The surface covered here is a mostly helical face of FlgB from Bacillota, a protein of the flagellar basal body rod. It combines an early helix, a short acidic and aromatic patch, and a long late helix that mixes greasy positions with basic ones. The binder is a 70-residue minibinder made of three helices.

Target sequence (FlgB): MSGLFSDTTLVALEKALDASGMRQKVIAHNIANVNTSGFKRSYVAFEEELQQALGRNRRLGLRRLDARHMGPARNLQEVQPQVKRDLSTSMRPDGNNVDIDLENTELAINSIMYNTAATRLNQKLQQLRYIINGGR
Starting binder: MEGLIEEFEALFEFLKESDDEDDKELAREIYEEAEEVYKELKKTIKTASGPRLLRRFAQFLLFLQEIFED

Predicted complex (target, then binder):
């Protein structure tokens, strides 16, 4: 019942905003250090934990004892994005592993998610407030 | 990039079965913005993995399109 006011779309939008907000700062920092000798990029780790919570464990999550009445929304709320450092080596002689084209691409995609999620989240919250206030 | 796209697809997989017009409109809005990014990326990407990344991005566009088109 509590999921009705924090339905799956609302939870997904909130998680998208959390991850994209962190990721925007992390990507900007990587780009600012594209010429810094020895720099190793950071990234936001979220997709693996998210896929485990929703993808491969969809059926298993629904059949776990502690998840018997909670679907994907509970699993989404448990997953938190984390900043990690990518220590991989690169072809660059200065040891820097930033790829500016990939970083710019991820920034653009991330900005789409952030802007769209923020707009739609506000719309969903307005709809919920209308229902709660008895406007139909 | 591919991980980021997989993350978004995982977050919004449930929208494929939604009949809610607001959910379909969400997918349409993401699609329209992403399509503009795709067009710019086609013009500007220079990395050796560019063609593979563009193909993955195109798959993301199709994923969104399946949500709002019947």
């Amino acid at each position: 019942m509590s999921g009705l006011f924090s339905d799956t779309t609302l939870v997904a939008l909130e998680k998208a905003l959390d991850a994209s907000g962190m990721r925007q700062k992390v990507i900007a920092h990587n780009i600012a250090n594209v010429n810094t000798s020895g720099f190793k990029r950071s990234y936001v780790a979220f997709e693996e934990e998210l896929q485990q919570a929703l993808g491969r464990n969809r059926r298993l999550g629904l059949r776990r004892l502690d998840a018997r009445h909670m679907g994907p929304a509970r699993n989404l709320q448990e997953v938190q994005p984390q900043v990690k450092r990518d220590l991989s080596t690169s072809m660059r002689p200065d040891g820097n592993n930033v790829d500016i084209d990939l970083e710019n691409t991820e920034l653009a995609i991330n900005s789409i998610m952030y802007n769209t999620a923020a707009t739609r989240l506000n719309q969903k919250l307005q709809q919920l407030r209308y229902i709660i206030n008895g406007g139909r | 990039m591919e991980g980021l796209i997989e993350e978004f697809e995982a977050l919004f997989e449930f929208l494929k079965e939604s009949d809610d017009e607001d959910d379909k409109e969400l997918a349409r809005e993401i699609y329209e913005e992403a399509e503009e990014v795709y067009k710019e990326l086609k013009k500007t990407i220079k990395t050796a993995s560019g063609p593979r990344l563009l193909r993955r991005f195109a798959q993301f566009l199709l994923f969104l399109q399946e949500i709002f088109e019947d």

In the starting model, the binder's helix 1 did much of the work. L4, F8, L11 and F14 lay against the target's R23, A12, A16, I109 and M113, among others, while E7 formed a salt bridge with the target's R23. Helix 2 added L26, I30, E33, V37 and L41 along the target's late helix, and helix 3 contributed F57 against I109. Every structure here, and every gain, loss or tie, is a computed estimate and not a measurement. Each candidate below was built on the running best and compared with it.

The first candidate carried T44K, near the end of the binder's helix 2, and was predicted to stabilize the complex by a large margin, so it became the running best. T44 had no steady target contact, whereas K44 packed against the target's D101. A positive side chain beside an acidic one is a plausible source of some of the gain. The pose also shifted, however, so the lysine can't be given all the credit.

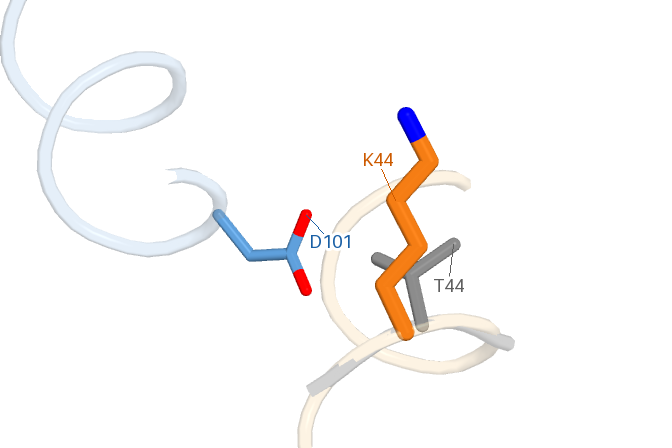
T44K in close-up, with the old side chain in gray, the new one in orange and the target's D101 in blue; the old binder is laid onto the new pose. Here and below, any dashes link polar atoms that lie close in one sampled model; the description keeps to bonds found in a majority of the models.

Next came F8Y and F14W together, both on helix 1. This pair was predicted to destabilize the complex strongly, and the running best stayed as it was. F8 had been packed against the target's I112, M113 and T116. Y8 kept M113 and gained hydrogen bonds to R23 and N110, but lost I112 and T116. W14 still covered T8 and A12, though not L54. Extra polarity and bulk may have suited this greasy contact poorly, but the two mutations were never separated.

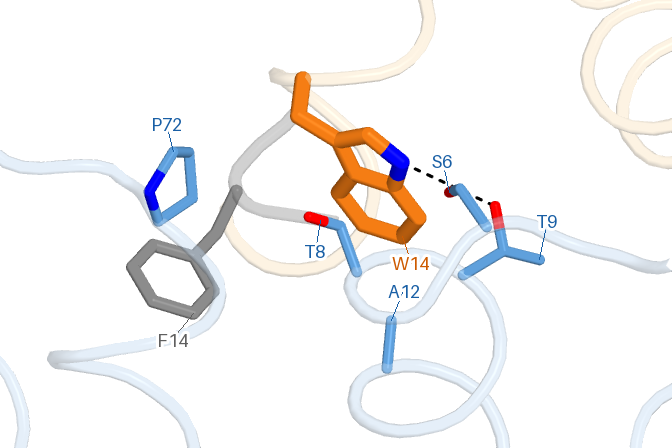
F14W in close-up, with the target's S6, T8, T9, A12 and P72 and the old binder laid onto the new pose.

L53V, on helix 3, was predicted to destabilize the complex, and it was not carried forward. L53 had packed on the target's L102. V53 still did, and touched T105 as well, so the local contacts don't show a simple loss. Elsewhere, L4 let go of N110 and V37 of A108. The smaller side chain may have supported the interface less well.

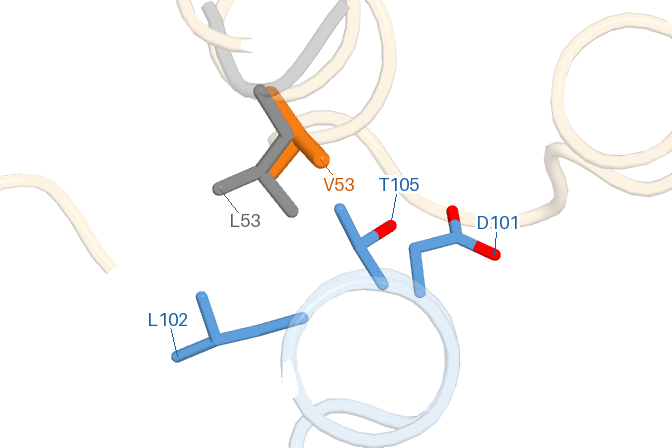
L53V in close-up, with the target's D101, L102 and T105 and the old binder laid onto the new pose.

With E33D, in the middle of helix 2, the complex was predicted to be about as stable as before, and the running best was kept. E33 had packed on the target's I112, and D33 did the same. The acid is one carbon shorter, but the charge and the contact both survived, which fits the lack of change.

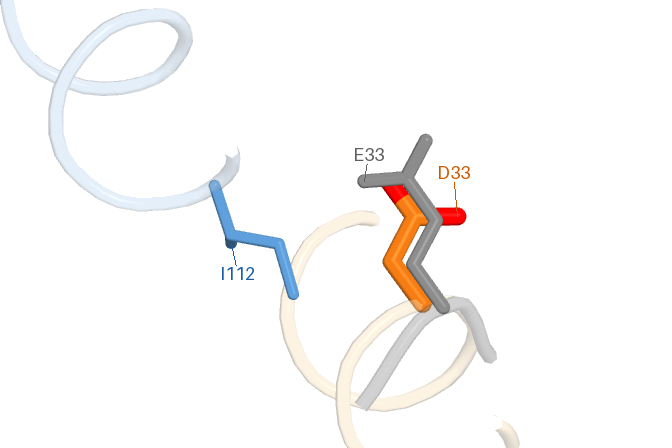
E33D in close-up beside the target's I112.

The following candidate replaced a charge with a greasy side chain: E7L, on helix 1. It was predicted to destabilize the complex by a large margin and was dropped. E7 had held a salt bridge with the target's R23 while packing on F46, E47 and M113. L7 turned up against L50 and L54 instead, the pose moved, and L4 lost R23 and E106. Leucine cannot pair with an arginine, and that is the likeliest part of the cost.

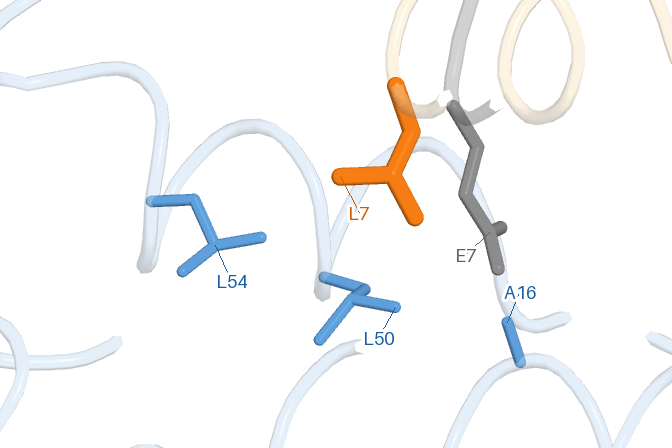
E7L in close-up, with the target's A16, L50 and L54 and the old binder laid onto the new pose.

E6D and F12V, both on helix 1, were tried together. The pair was predicted to stabilize the complex, a clear gain though not described as a large one, and it became the running best. E6 had only brushed the target's Q51, while D6 packed on E47. F12 had grazed T116, and V12 had no steady contact. F14 also picked up T9, and I45 reached L102. Since F12 was contributing so little, trimming it probably cost little, but the contacts don't reveal which mutation helped.

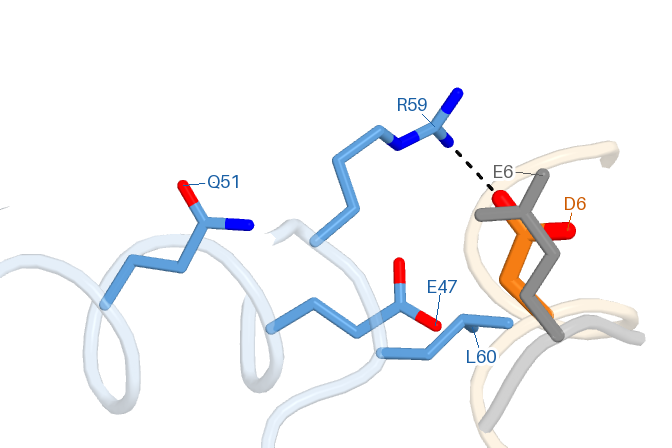
E6D in close-up, with the target's E47, Q51, R59 and L60.

Another pair, E9Y on helix 1 and F60I on helix 3, was predicted to destabilize the complex strongly, so the running best was unchanged. Neither position touched the target steadily before or after. Some neighbors did move: L4 lost N110 and F8 lost T116, while L11 gained T116. These contacts don't explain so large a drop, and the cause may lie within the binder itself.

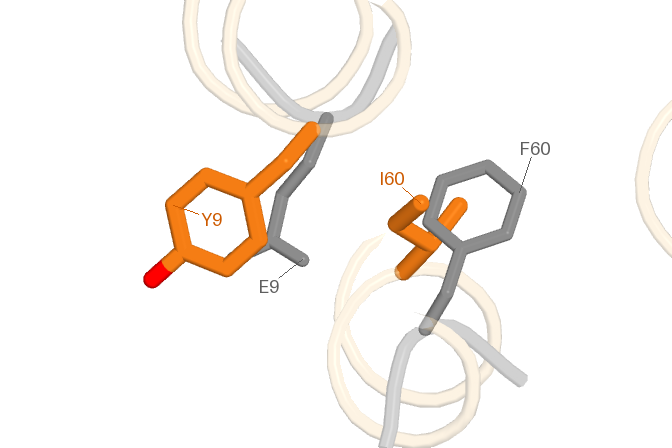
E9Y and F60I in close-up, with no target residue near enough to be drawn.

L53A returned to helix 3 with a still smaller side chain. It was predicted to destabilize the complex and was not kept. L53 had packed on the target's L102, but A53 reached only T105. K44 also lost its contact with D101, although T47 gained a hydrogen bond to D99. Like valine before it, alanine fills less space than leucine, which again suggests that size matters here.

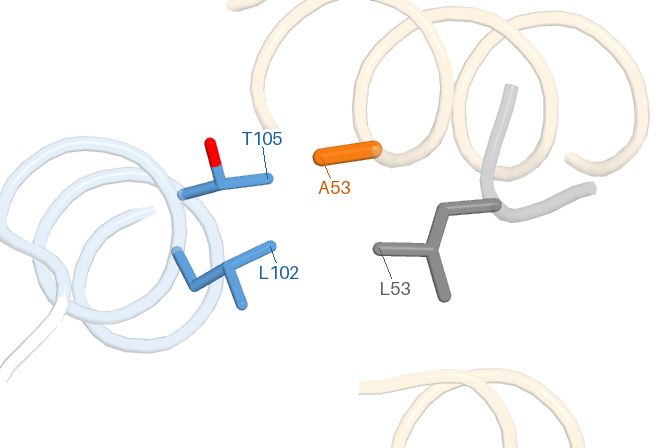
L53A in close-up, with the target's L102 and T105.

T47S, in the loop after helix 2, was combined with G50A at the start of helix 3. The complex was predicted to be neither better nor worse to any real degree, and the running best stood. T47 and S47 both just grazed the target's D99, and position 50 had no steady contact either way. Threonine and serine are similar small polar residues, so a muted effect is reasonable, even though E7 lost F46 and I45 lost L102.

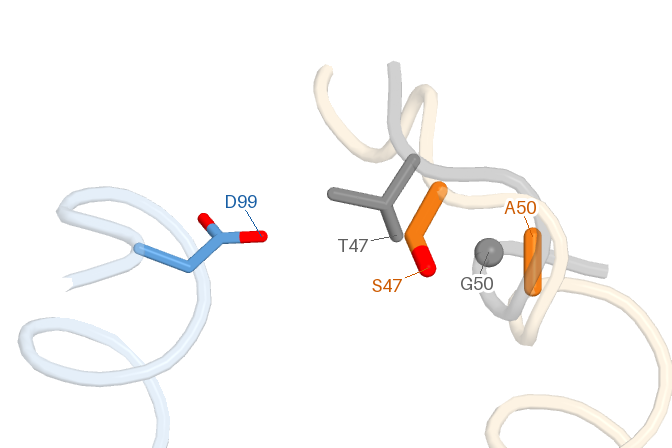
T47S and G50A in close-up, with the target's D99.

D22L, in the loop before helix 2, was paired with S49R on helix 3. This candidate was predicted to destabilize the complex by a large margin and was set aside. D22 had brushed the target's basic R120, and L22 still did, but without a negative charge to offer. R49 went from no steady contact to grazing L102. The lost charge is a reasonable suspect, though this pair alone couldn't settle the matter.

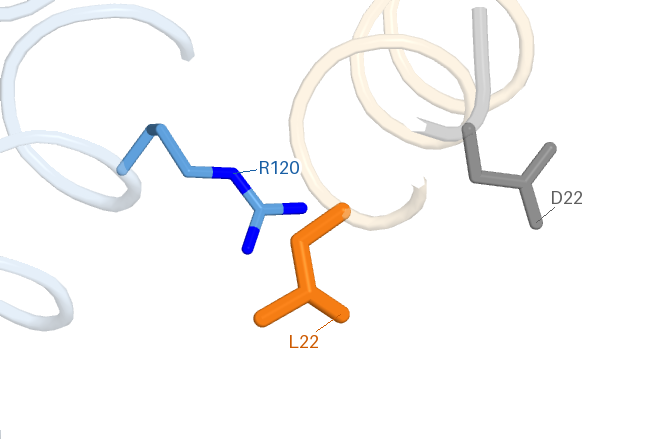
D22L in close-up, with the target's R120 and the old binder laid onto the new pose.

L26A, on helix 2, was predicted to destabilize the complex strongly, leaving the running best in place. L26 had packed on the target's T116, while the much smaller A26 sat against R120. D20 and D23 both gained salt bridges with K124, yet the prediction still fell sharply. Losing the bulk of the leucine probably outweighed those new charge pairs.

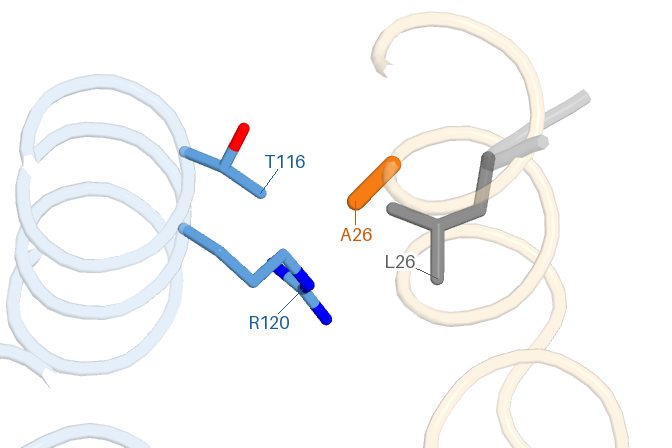
L26A in close-up, with the target's T116 and R120 and the old binder laid onto the new pose.

D22L then reappeared, this time with T47S. The pair was predicted to destabilize the complex and was rejected. L22 again only grazed the target's R120, and S47 only grazed D99, while L26 gained T119 and R120. T47S had made no real difference alongside G50A, so suspicion falls on the loss of the acid at position 22, although D22L was still not isolated.

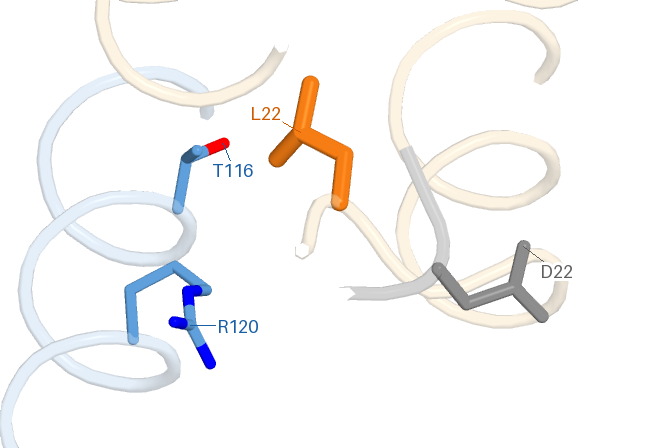
D22L, from the candidate that also carried T47S, in close-up with the target's T116 and R120 and the old binder laid onto the new pose.

A candidate with E7K on helix 1 and A34L on helix 2 was predicted to destabilize the complex, so nothing was carried forward. E7 had bridged to the target's R23, whereas K7 switched to a salt bridge with E47 and lost its packing on F46 and M113. L34 packed on I109 and I112, where A34 had barely touched I112. A positive charge cannot replace glutamate opposite R23, which may explain the drop, but A34L could share the blame.

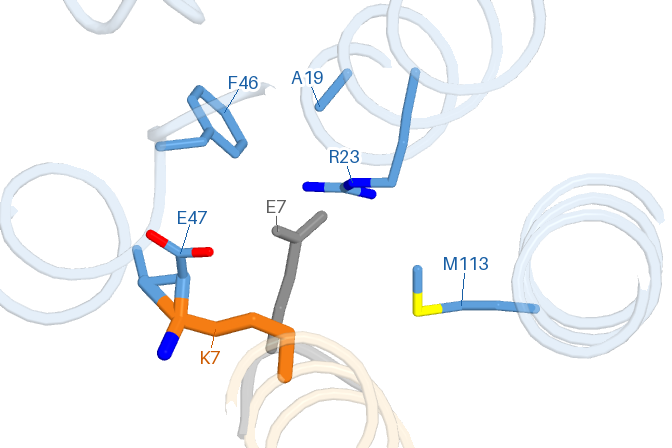
E7K in close-up, with the target's A19, R23, F46, E47 and M113.

E21R, in the loop before helix 2, came with K44G near that helix's far end. Together they were predicted to destabilize the complex, and the running best held. E21 had lightly touched the target's R120 and Q127, while R21 had no steady contact. K44 had packed on D101, and G44 only brushed it. Both changes removed a side chain whose charge was opposite to that of a nearby target residue, so either or both could be responsible.

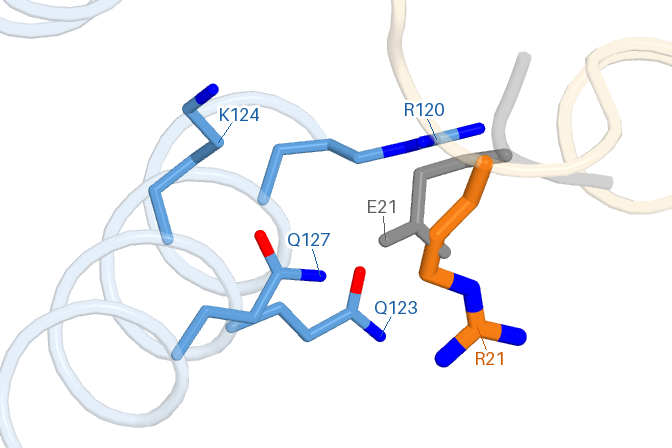
E21R in close-up, with the target's R120, Q123, K124 and Q127.

S49R was next tested alone on helix 3. The complex was predicted to be about as stable as the running best, which therefore stayed. S49 had no steady contact, and R49 just grazed the target's L102, so little changed at the interface. This also makes S49R an unlikely main cause of the large drop seen when it was paired with D22L.

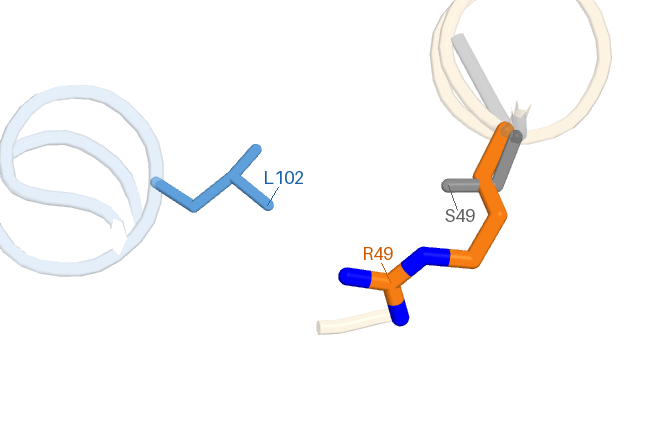
S49R in close-up, with the target's L102.

E21P, in the loop, was joined by V37A on helix 2. The pair was predicted to destabilize the complex and was not adopted. P21 lost the light touch on the target's R120 and Q127. V37 had packed on T105 and A108, but A37 only grazed A108 and I112. K44 also lost D101. The smaller side chain at 37 and the missing acid at 21 are both plausible causes, and neither was isolated.

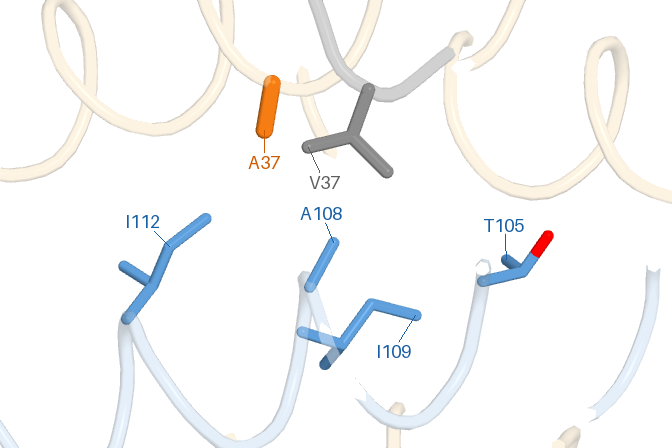
V37A in close-up, with the target's T105, A108, I109 and I112.

The overall best is therefore the starting binder plus T44K, E6D and F12V, which was predicted to be far better than the start.

Final binder: MEGLIDEFEALVEFLKESDDEDDKELAREIYEEAEEVYKELKKKIKTASGPRLLRRFAQFLLFLQEIFED

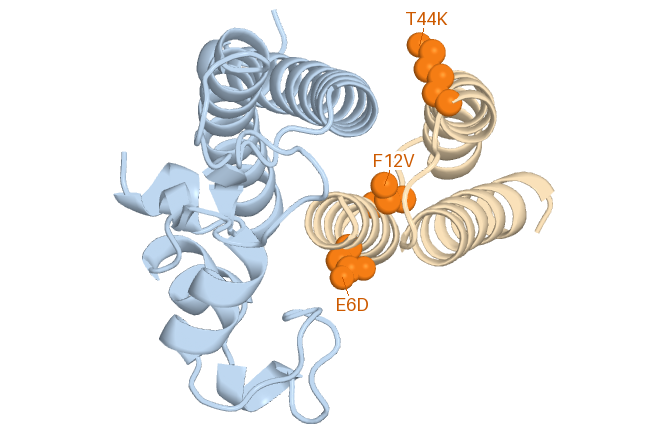
The whole final complex, with the target in pale blue, the binder in pale orange and the side chains that differ from the start as orange spheres.

What does this target want from a binder? The predictions favor a greasy core framed by well-placed charges. Along the target's late helix, L26 should stay large, since alanine alone was costly there. L53, beside L102, should remain leucine, as both valine and alanine did worse. V37 probably benefits from its size too, though V37A was only tried with E21P. F8 and F14 look best left as phenylalanine, with the caution that they were changed together. M1, L4, L41 and F57 also line the modelled interface, but were never mutated.

Charge should mirror the target. Position 7 favors glutamate opposite R23: leucine alone was strongly unfavorable, and lysine fared worse in a pair. Near R120 and K124, acids look right. D22L did badly in both of its pairs, and so did the two replacements of E21, though always with a partner mutation. Near D101, lysine at 44 was favored over threonine, and glycine did worse alongside E21R. At 33, either acid was acceptable.

Avoid shrinking the buried leucines, and avoid removing acids that face the basic patch. S49R was tolerated, as was T47S with G50A, so those positions seem to offer freedom more than gain. Finally, a position without target contact is not automatically safe to change, as the E9Y and F60I pair showed.